Student: The target is a DUF2007 domain-containing protein from Myroides. Its sequence is: MSHKKLFAGSEIMVLAVRNLLEENNIPYIIRDDIESAIRVGYGTLDKAVHVLVEEENLDRAKALLEENDLRE

The starting binder is a nanobody: EVQLVESGGGLVQPGGSLTLSCAASGFTFSNYHMAWYRQAPGKKRELVAGILTNGRTIYMDSVKGRFTISRDNAKNSVYLQMNSLRAEDTAVYYCAAVFDTDYYYGGRNDYWGQGTLVTVSS

A model of the two together, with the target as the first chain:
């Protein structure tokens, strides 16, 4: 079972996402790993905290974020 | 010059209440998420509560139901109502402003206050 990136952002946005996932009983993992998102030409994410979910929950979690206006 | 000035800290008994205030100036307040962080001696700073530009509020688990964050964009202020205070809530509390949409090259601008001490003790 693999975990996939759902969301990356500041601590405040990540806490909003965590609160929503918890309300909906979706398990998640937090990674504070800035190496995963930086590419020359797109700019540098300053400090990105990553929220990951199991692949089976990814589509459901994405729908919840869209419904709650939580975007990267 | 950006300023975030916290006030309202002090000594309070367990079970008591305090209201923290943070007055902001020098930036477009409504474009920033606002947050309260805290740091106890010897511990890492932690996010306590936040209020997004769209008004959504968020809380760490240990303060849910006891703390309430609010903002008043007309007064450029954010507040933290702290009820049912416990010894573990003792910390320096910091107001922070986080820009809404800065994920790209060029970084982000976060602003921080100097902190206000809350001590919960008998």
């Amino acid at each position: 079972m693999s975990h996939k990136k759902l969301f990356a952002g500041s601590e405040i946005m990540v806490l909003a996402v965590r609160n929503l996932l918890e309300e909906n009983n979706i398990p998640y993992i937090i990674r504070d790993d800035i190496e995963s998102a930086i590419r020359v030409g797109y700019g540098t994410l300053d400090k990105a905290v990553h929220v990951l979910v199991e692949e089976e929950n990814l589509d459901r979690a994405k729908a919840l974020l869209e419904e709650n206006d939580l975007r990267e | 010059e950006v300023q975030l000035v916290e006030s309202g800290g002090g000594l309070v008994q367990p079970g008591g209440s305090l209201t923290l205030s943070c007055a902001a100036s020098g930036f477009t307040f409504s474009n920033y998420h606002m947050a309260w962080y805290r740091q106890a001696p010897g511990k890492k700073r932690e996010l306590v509560a936040g209020i997004l530009t769209n008004g959504r509020t968020i809380y760490m688990d240990s303060v849910k139901g006891r703390f309430t964050i609010s903002r008043d964009n007309a007064k450029n202020s954010v507040y933290l109502q702290m009820n049912s205070l416990r010894a573990e809530d003792t910390a320096v509390y910091y107001c922070a402003a986080v820009f809404d949409t800065d994920y790209y090259y060029g970084g982000r601008n976060d602003y921080w206050g100097q902190g206000t001490l809350v001590t919960v003790s008998s």

Where on the target does it sit?

Tutor: On a mostly helical surface that includes target I12, M13, L15 and A16, bordered by polar residues and loops. Numbering is sequential along each chain, with no antibody scheme. All structures and binding outcomes here are computational estimates, and none has been measured.

Student: True or false: the H33Y variant, edited in the binder's CDR1, would outperform its parent, the best design so far.

Tutor: False, it is predicted to underperform badly. Binder H33 rests against target I12 and M13, whereas the tyrosine variant has no reliable placement. The larger ring may not fit there.

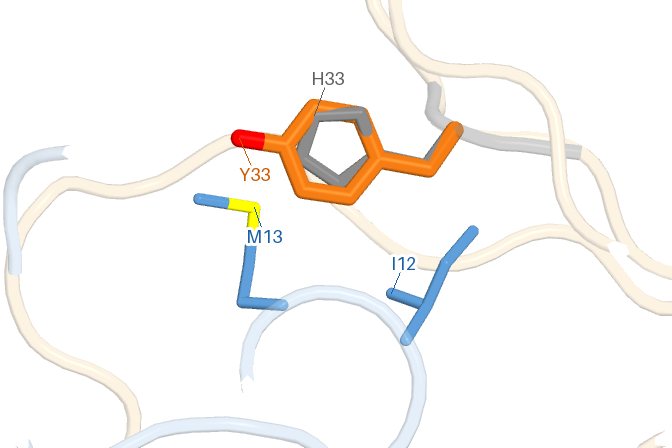
H33Y overlaid on the parent's pose, with the old side chain gray, the new one orange, and target I12 and M13 blue. Throughout, dashed lines are the polar contacts of just the one model drawn; the text follows the consensus of the predictions, so the two can differ.

Student: Does the G50D variant, in CDR2, hold on more tightly?

Tutor: Seemingly not; its predicted grip loosens greatly. Binder G50 only grazes target I12, and with aspartate the model finds no convincing pose. Putting a charge beside that hydrophobic residue is probably costly.

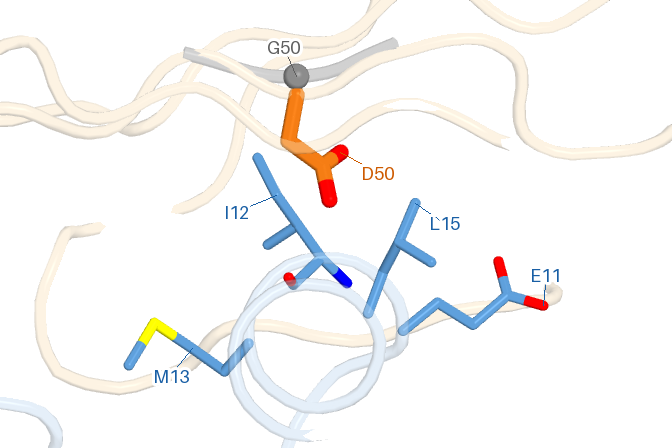
G50D overlaid on the parent's pose, with target E11, I12, M13 and L15.

Student: True or false: Y105L, in CDR3, binds less tightly than the parent.

Tutor: False; predicted binding is roughly equal. Binder Y105 lies against target G43, while leucine finds no lasting partner and the pose shifts. That contact seems dispensable, but a tie leaves the parent in place.

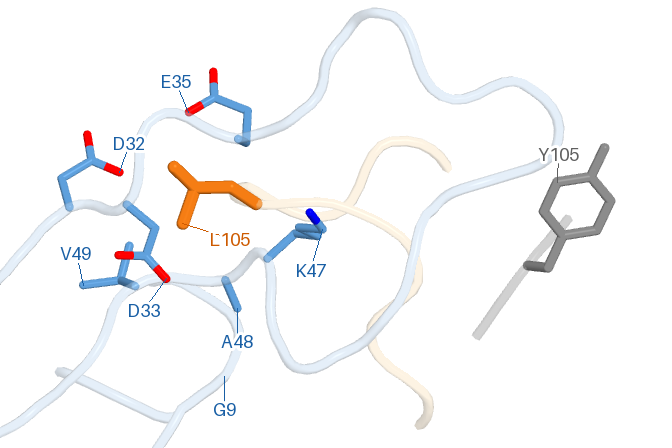
Y105L, with the parent overlaid on the new pose, and target G9, D32, D33, E35, K47, A48 and V49.

Student: Would H33W in CDR1 together with L52D in CDR2 outperform the parent?

Tutor: No, it is expected to do far worse. Both original residues press on target I12 and M13, and the variant cannot be placed with confidence. Added bulk, a charge against nonpolar side chains, or both could be responsible.

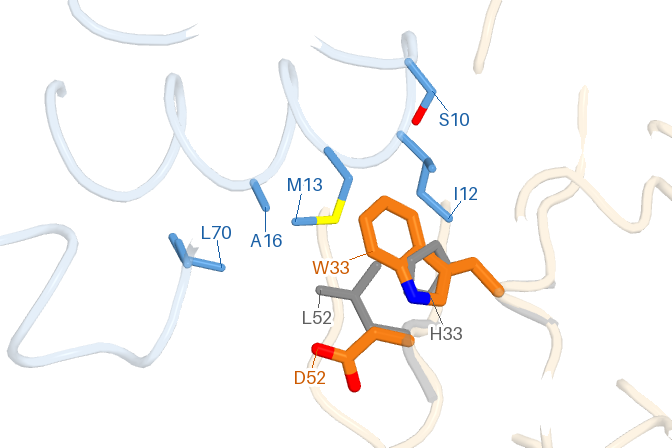
H33W and L52D overlaid on the parent's pose, with target S10, I12, M13, A16 and L70.

Student: Does Y59L in CDR2 with R108H in CDR3 tighten the hold?

Tutor: Seemingly not; the modelled grip stays similar. Binder position 59 loses its backbone hydrogen bond to target N19, while H108 meets target D46 where arginine had no stable contact. The pose shifts, and binder V98 leaves target I12. Gains and losses may cancel, and neither edit is kept.

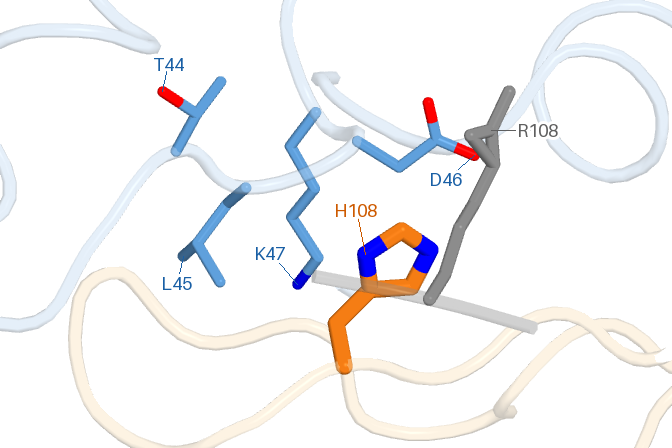
R108H with target T44, L45, D46 and K47.

Student: True or false: G50R, in CDR2, binds less tightly than the parent.

Tutor: True, far less tightly in the prediction. Glycine's light touch on target I12 gives way to an uncertain pose. Since both charges fail here, the position may lack room for a side chain, tolerate charge poorly, or both.

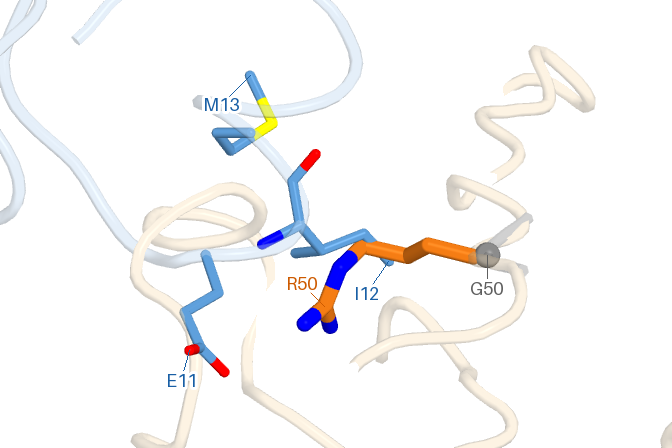
G50R overlaid on the parent's pose, with target E11, I12 and M13.

Student: Would H33Y paired with Y104W in CDR3 outperform the parent?

Tutor: No, it is predicted to underperform. In the parent, H33 covers target I12 and M13, and Y104 just brushes target L45. The variant has no trustworthy pose, so contacts cannot tell us what tryptophan contributes.

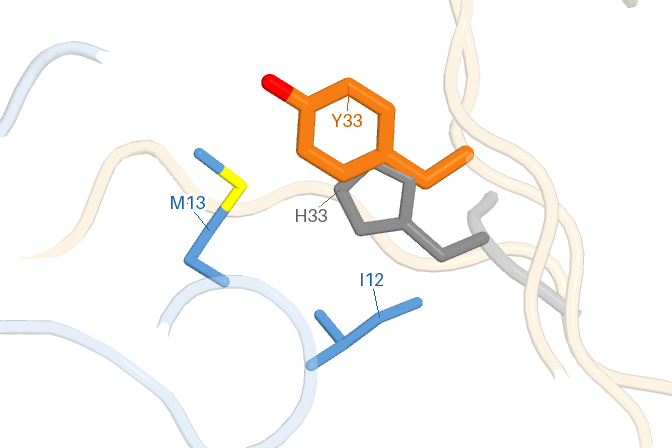
H33Y with target I12 and M13.

Student: Does the Y103R variant, in CDR3, hold on more tightly?

Tutor: Seemingly yes; predicted binding improves, and this becomes the parent. The pose shifts, but neither tyrosine nor arginine makes a steady contact with the target, so the contacts leave the gain unexplained.

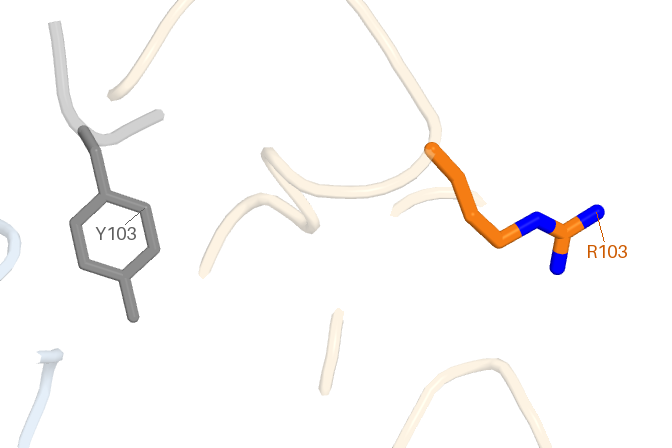
Y103R, with the earlier binder overlaid on the new pose and no target residue near enough to draw.

Student: True or false: I58V, in CDR2, binds less tightly than this parent.

Tutor: False; it is predicted to bind more tightly and is carried forward. Binder I58 touches target I12, L15 and A16, while valine, one carbon smaller, keeps only L15 and A16. It may sit more comfortably against the helix, though the contacts alone do not show why.

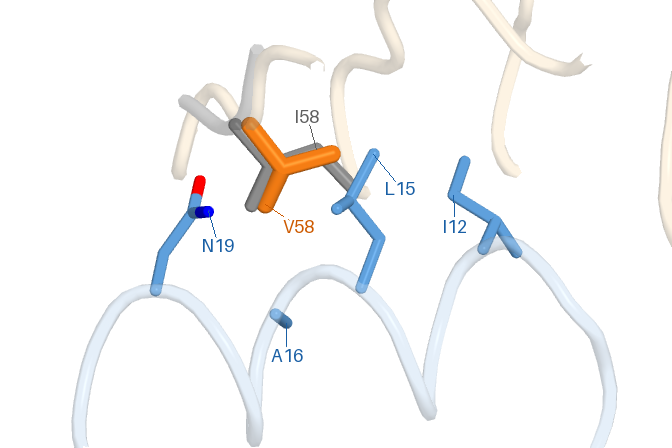
I58V with target I12, L15, A16 and N19.

Student: True or false: V58L, at the same position, would outperform the parent.

Tutor: False, the two are expected to tie, so valine stays. Leucine keeps target L15 and A16 and reaches I12 again. Touching I12 from here therefore seems neither helpful nor harmful in itself, and isoleucine's drawback may be its shape.

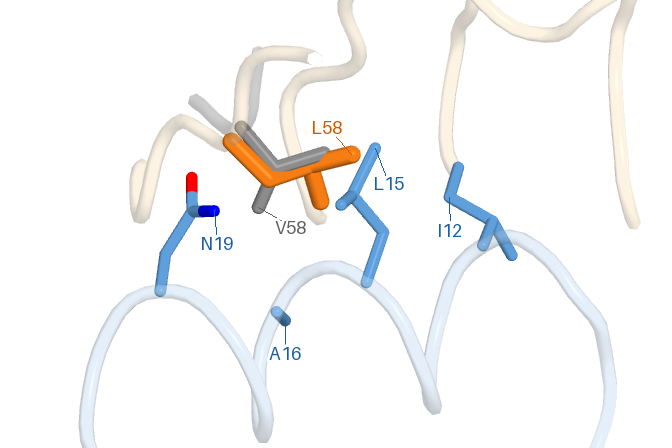
V58L with target I12, L15, A16 and N19.

Student: Does V98L with D102S, both in CDR3, grip more tightly?

Tutor: Yes, by the predictions, and both edits join the parent. Binder L98 packs against target I12, as valine did. Binder D102 only skimmed target M13, R71 and E72, whereas serine settles against R71. Elsewhere, binder N54 gains a hydrogen bond to the target's D69 backbone, binder T101 gains one to target D46, and binder R103 forms a salt bridge with target D69. Removing a negative charge near the target's acidic tail may help, as may the larger hydrophobe, but neither edit is tested alone.

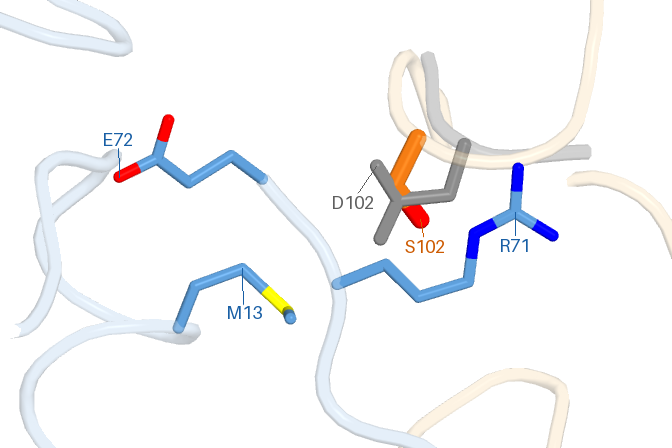
D102S with target M13, R71 and E72.

Student: True or false: V58L, made on this new parent, binds less tightly.

Tutor: False; computed binding is roughly equal again. Leucine adds target I12 to L15 and A16, but binder R56 loses target L70, and binder T101 loses its bond to target D46. Valine stays.

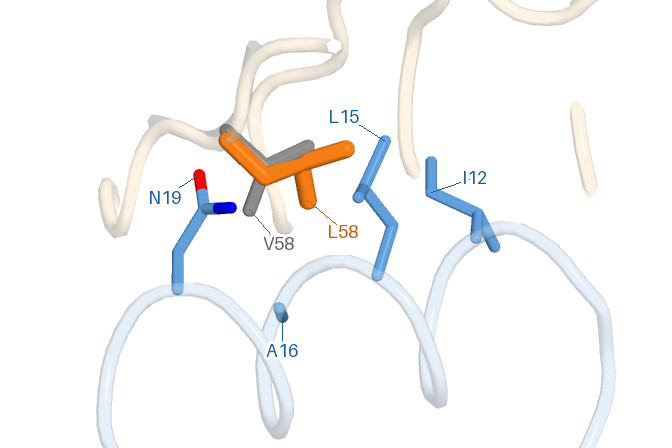
V58L beside target I12, L15, A16 and N19.

Student: Would H33L, in CDR1, outperform the parent?

Tutor: No, it is predicted to fall far behind. Leucine keeps target I12 but loses M13. Binder N54 moves its hydrogen bond from the backbone of target D69 to that of N68, and binder T101 lets go of target D46. With tyrosine also faring badly, histidine's compact, flat, polar ring seems particularly suited to this spot.

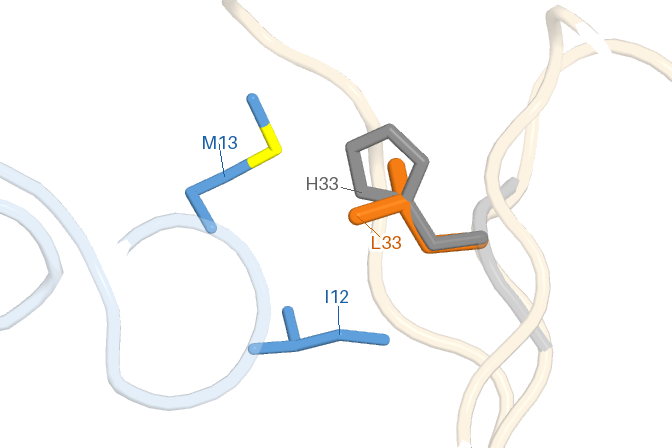
H33L with target I12 and M13.

Student: Does L98N with S102N, both in CDR3, hold on more tightly?

Tutor: Seemingly not; its modelled grip loosens. Binder N98 still touches target I12 and adds a hydrogen bond to target S10. Binder N102 trades packing on target R71 for a bond to its backbone, and binder A35 now meets target I12. However, binder L52 loses I12, and binder N54 and R103 both lose their links to target D69. The new hydrogen bonds apparently do not repay those losses.

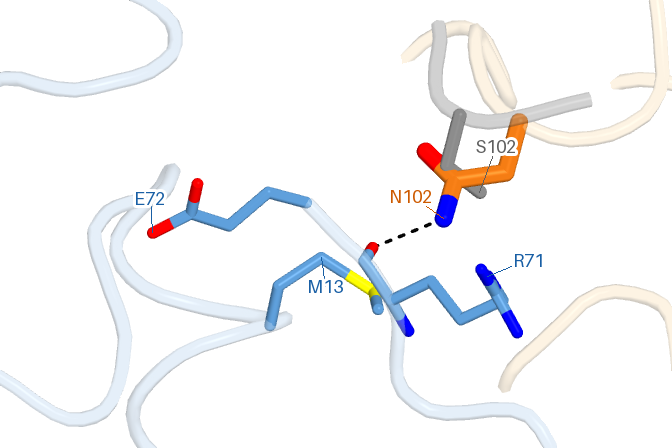
S102N with target M13, R71 and E72.

Student: True or false: A35V in CDR1 with V58T in CDR2 binds less tightly than the parent.

Tutor: True, predicted binding weakens. Binder V35 leans on target I12, which alanine hardly reached. Binder T58 keeps target L15 and A16 and adds hydrogen bonds to target N19 and the L15 backbone. Meanwhile, binder H33 loses target I12, and binder L47 loses target L15. Valine may crowd its neighbours, or threonine's hydroxyl may pay too much for shedding water.

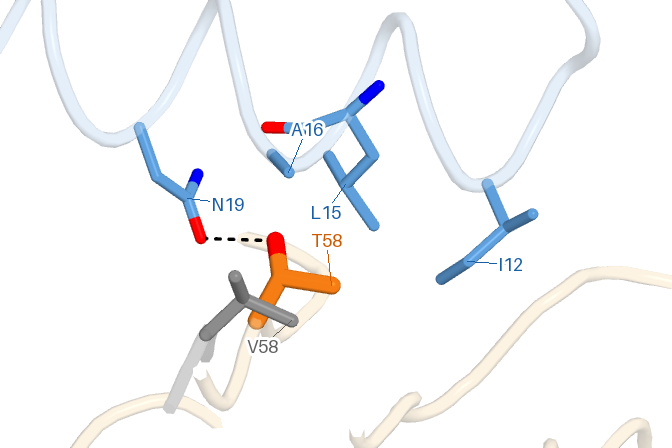
V58T with target I12, L15, A16 and N19.

Student: Would R103Y, restoring the CDR3 tyrosine, outperform the parent?

Tutor: No, it is expected to underperform. Binder R103 forms a salt bridge with target D69, despite the like charge of target R71 nearby. Tyrosine has no lasting contact, binder N54 loses its bond to D69, and binder S102 leaves R71. The bridge probably steadies this region, although arginine was already favored before it appeared.

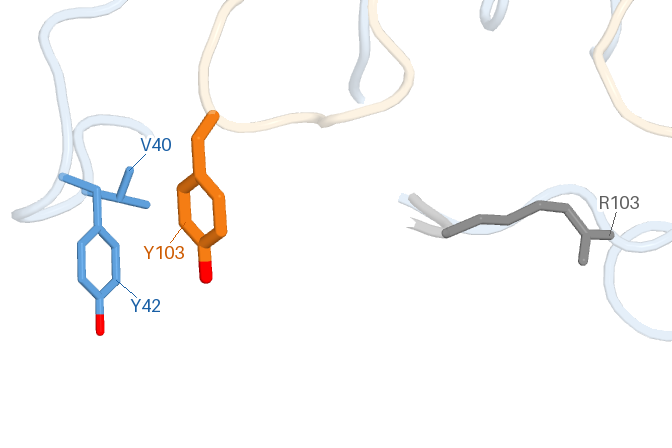
R103Y, with the parent overlaid on the new pose, and target V40 and Y42.

Student: Which design ranks best overall?

Tutor: The one carrying I58V, V98L, D102S and Y103R. It is predicted to bind far better than the start, with a confidently modelled interface. Its sequence is: EVQLVESGGGLVQPGGSLTLSCAASGFTFSNYHMAWYRQAPGKKRELVAGILTNGRTVYMDSVKGRFTISRDNAKNSVYLQMNSLRAEDTAVYYCAALFDTSRYYGGRNDYWGQGTLVTVSS

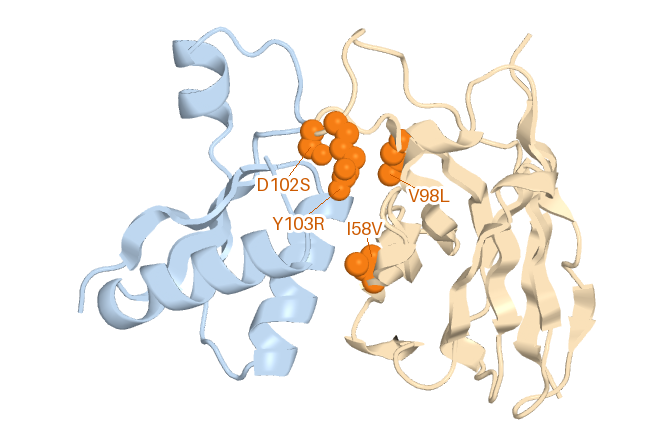
The final complex, with the target pale blue, the binder pale orange, and side chains that differ from the start as orange spheres.

Student: What does this target want from a binder?

Tutor: The predictions favor a close, largely nonpolar fit around target I12, M13, L15 and A16, supplied by binder H33, L47, L52, V58 and L98. They prefer histidine at 33, glycine at 50, and valine or leucine at 58.

Around that core, they favor polar partners. Arginine at binder 103 pairs with target D69, and serine at 102, favored together with leucine at 98, lies against target R71. Binder Y37, N54, R56, Y59 and T101 make hydrogen bonds to target E11, D69, N68, N19 and D46 respectively, and binder K64 forms a salt bridge with target E22, though no variant isolates their value.

The predictions argue against large aromatics or leucine at 33 and charged side chains at 50. Polar replacements at 52, 58 and 98 also fare poorly, though each appears only alongside another edit. Extra hydrogen bonds are not favored here when they come at the cost of existing packing.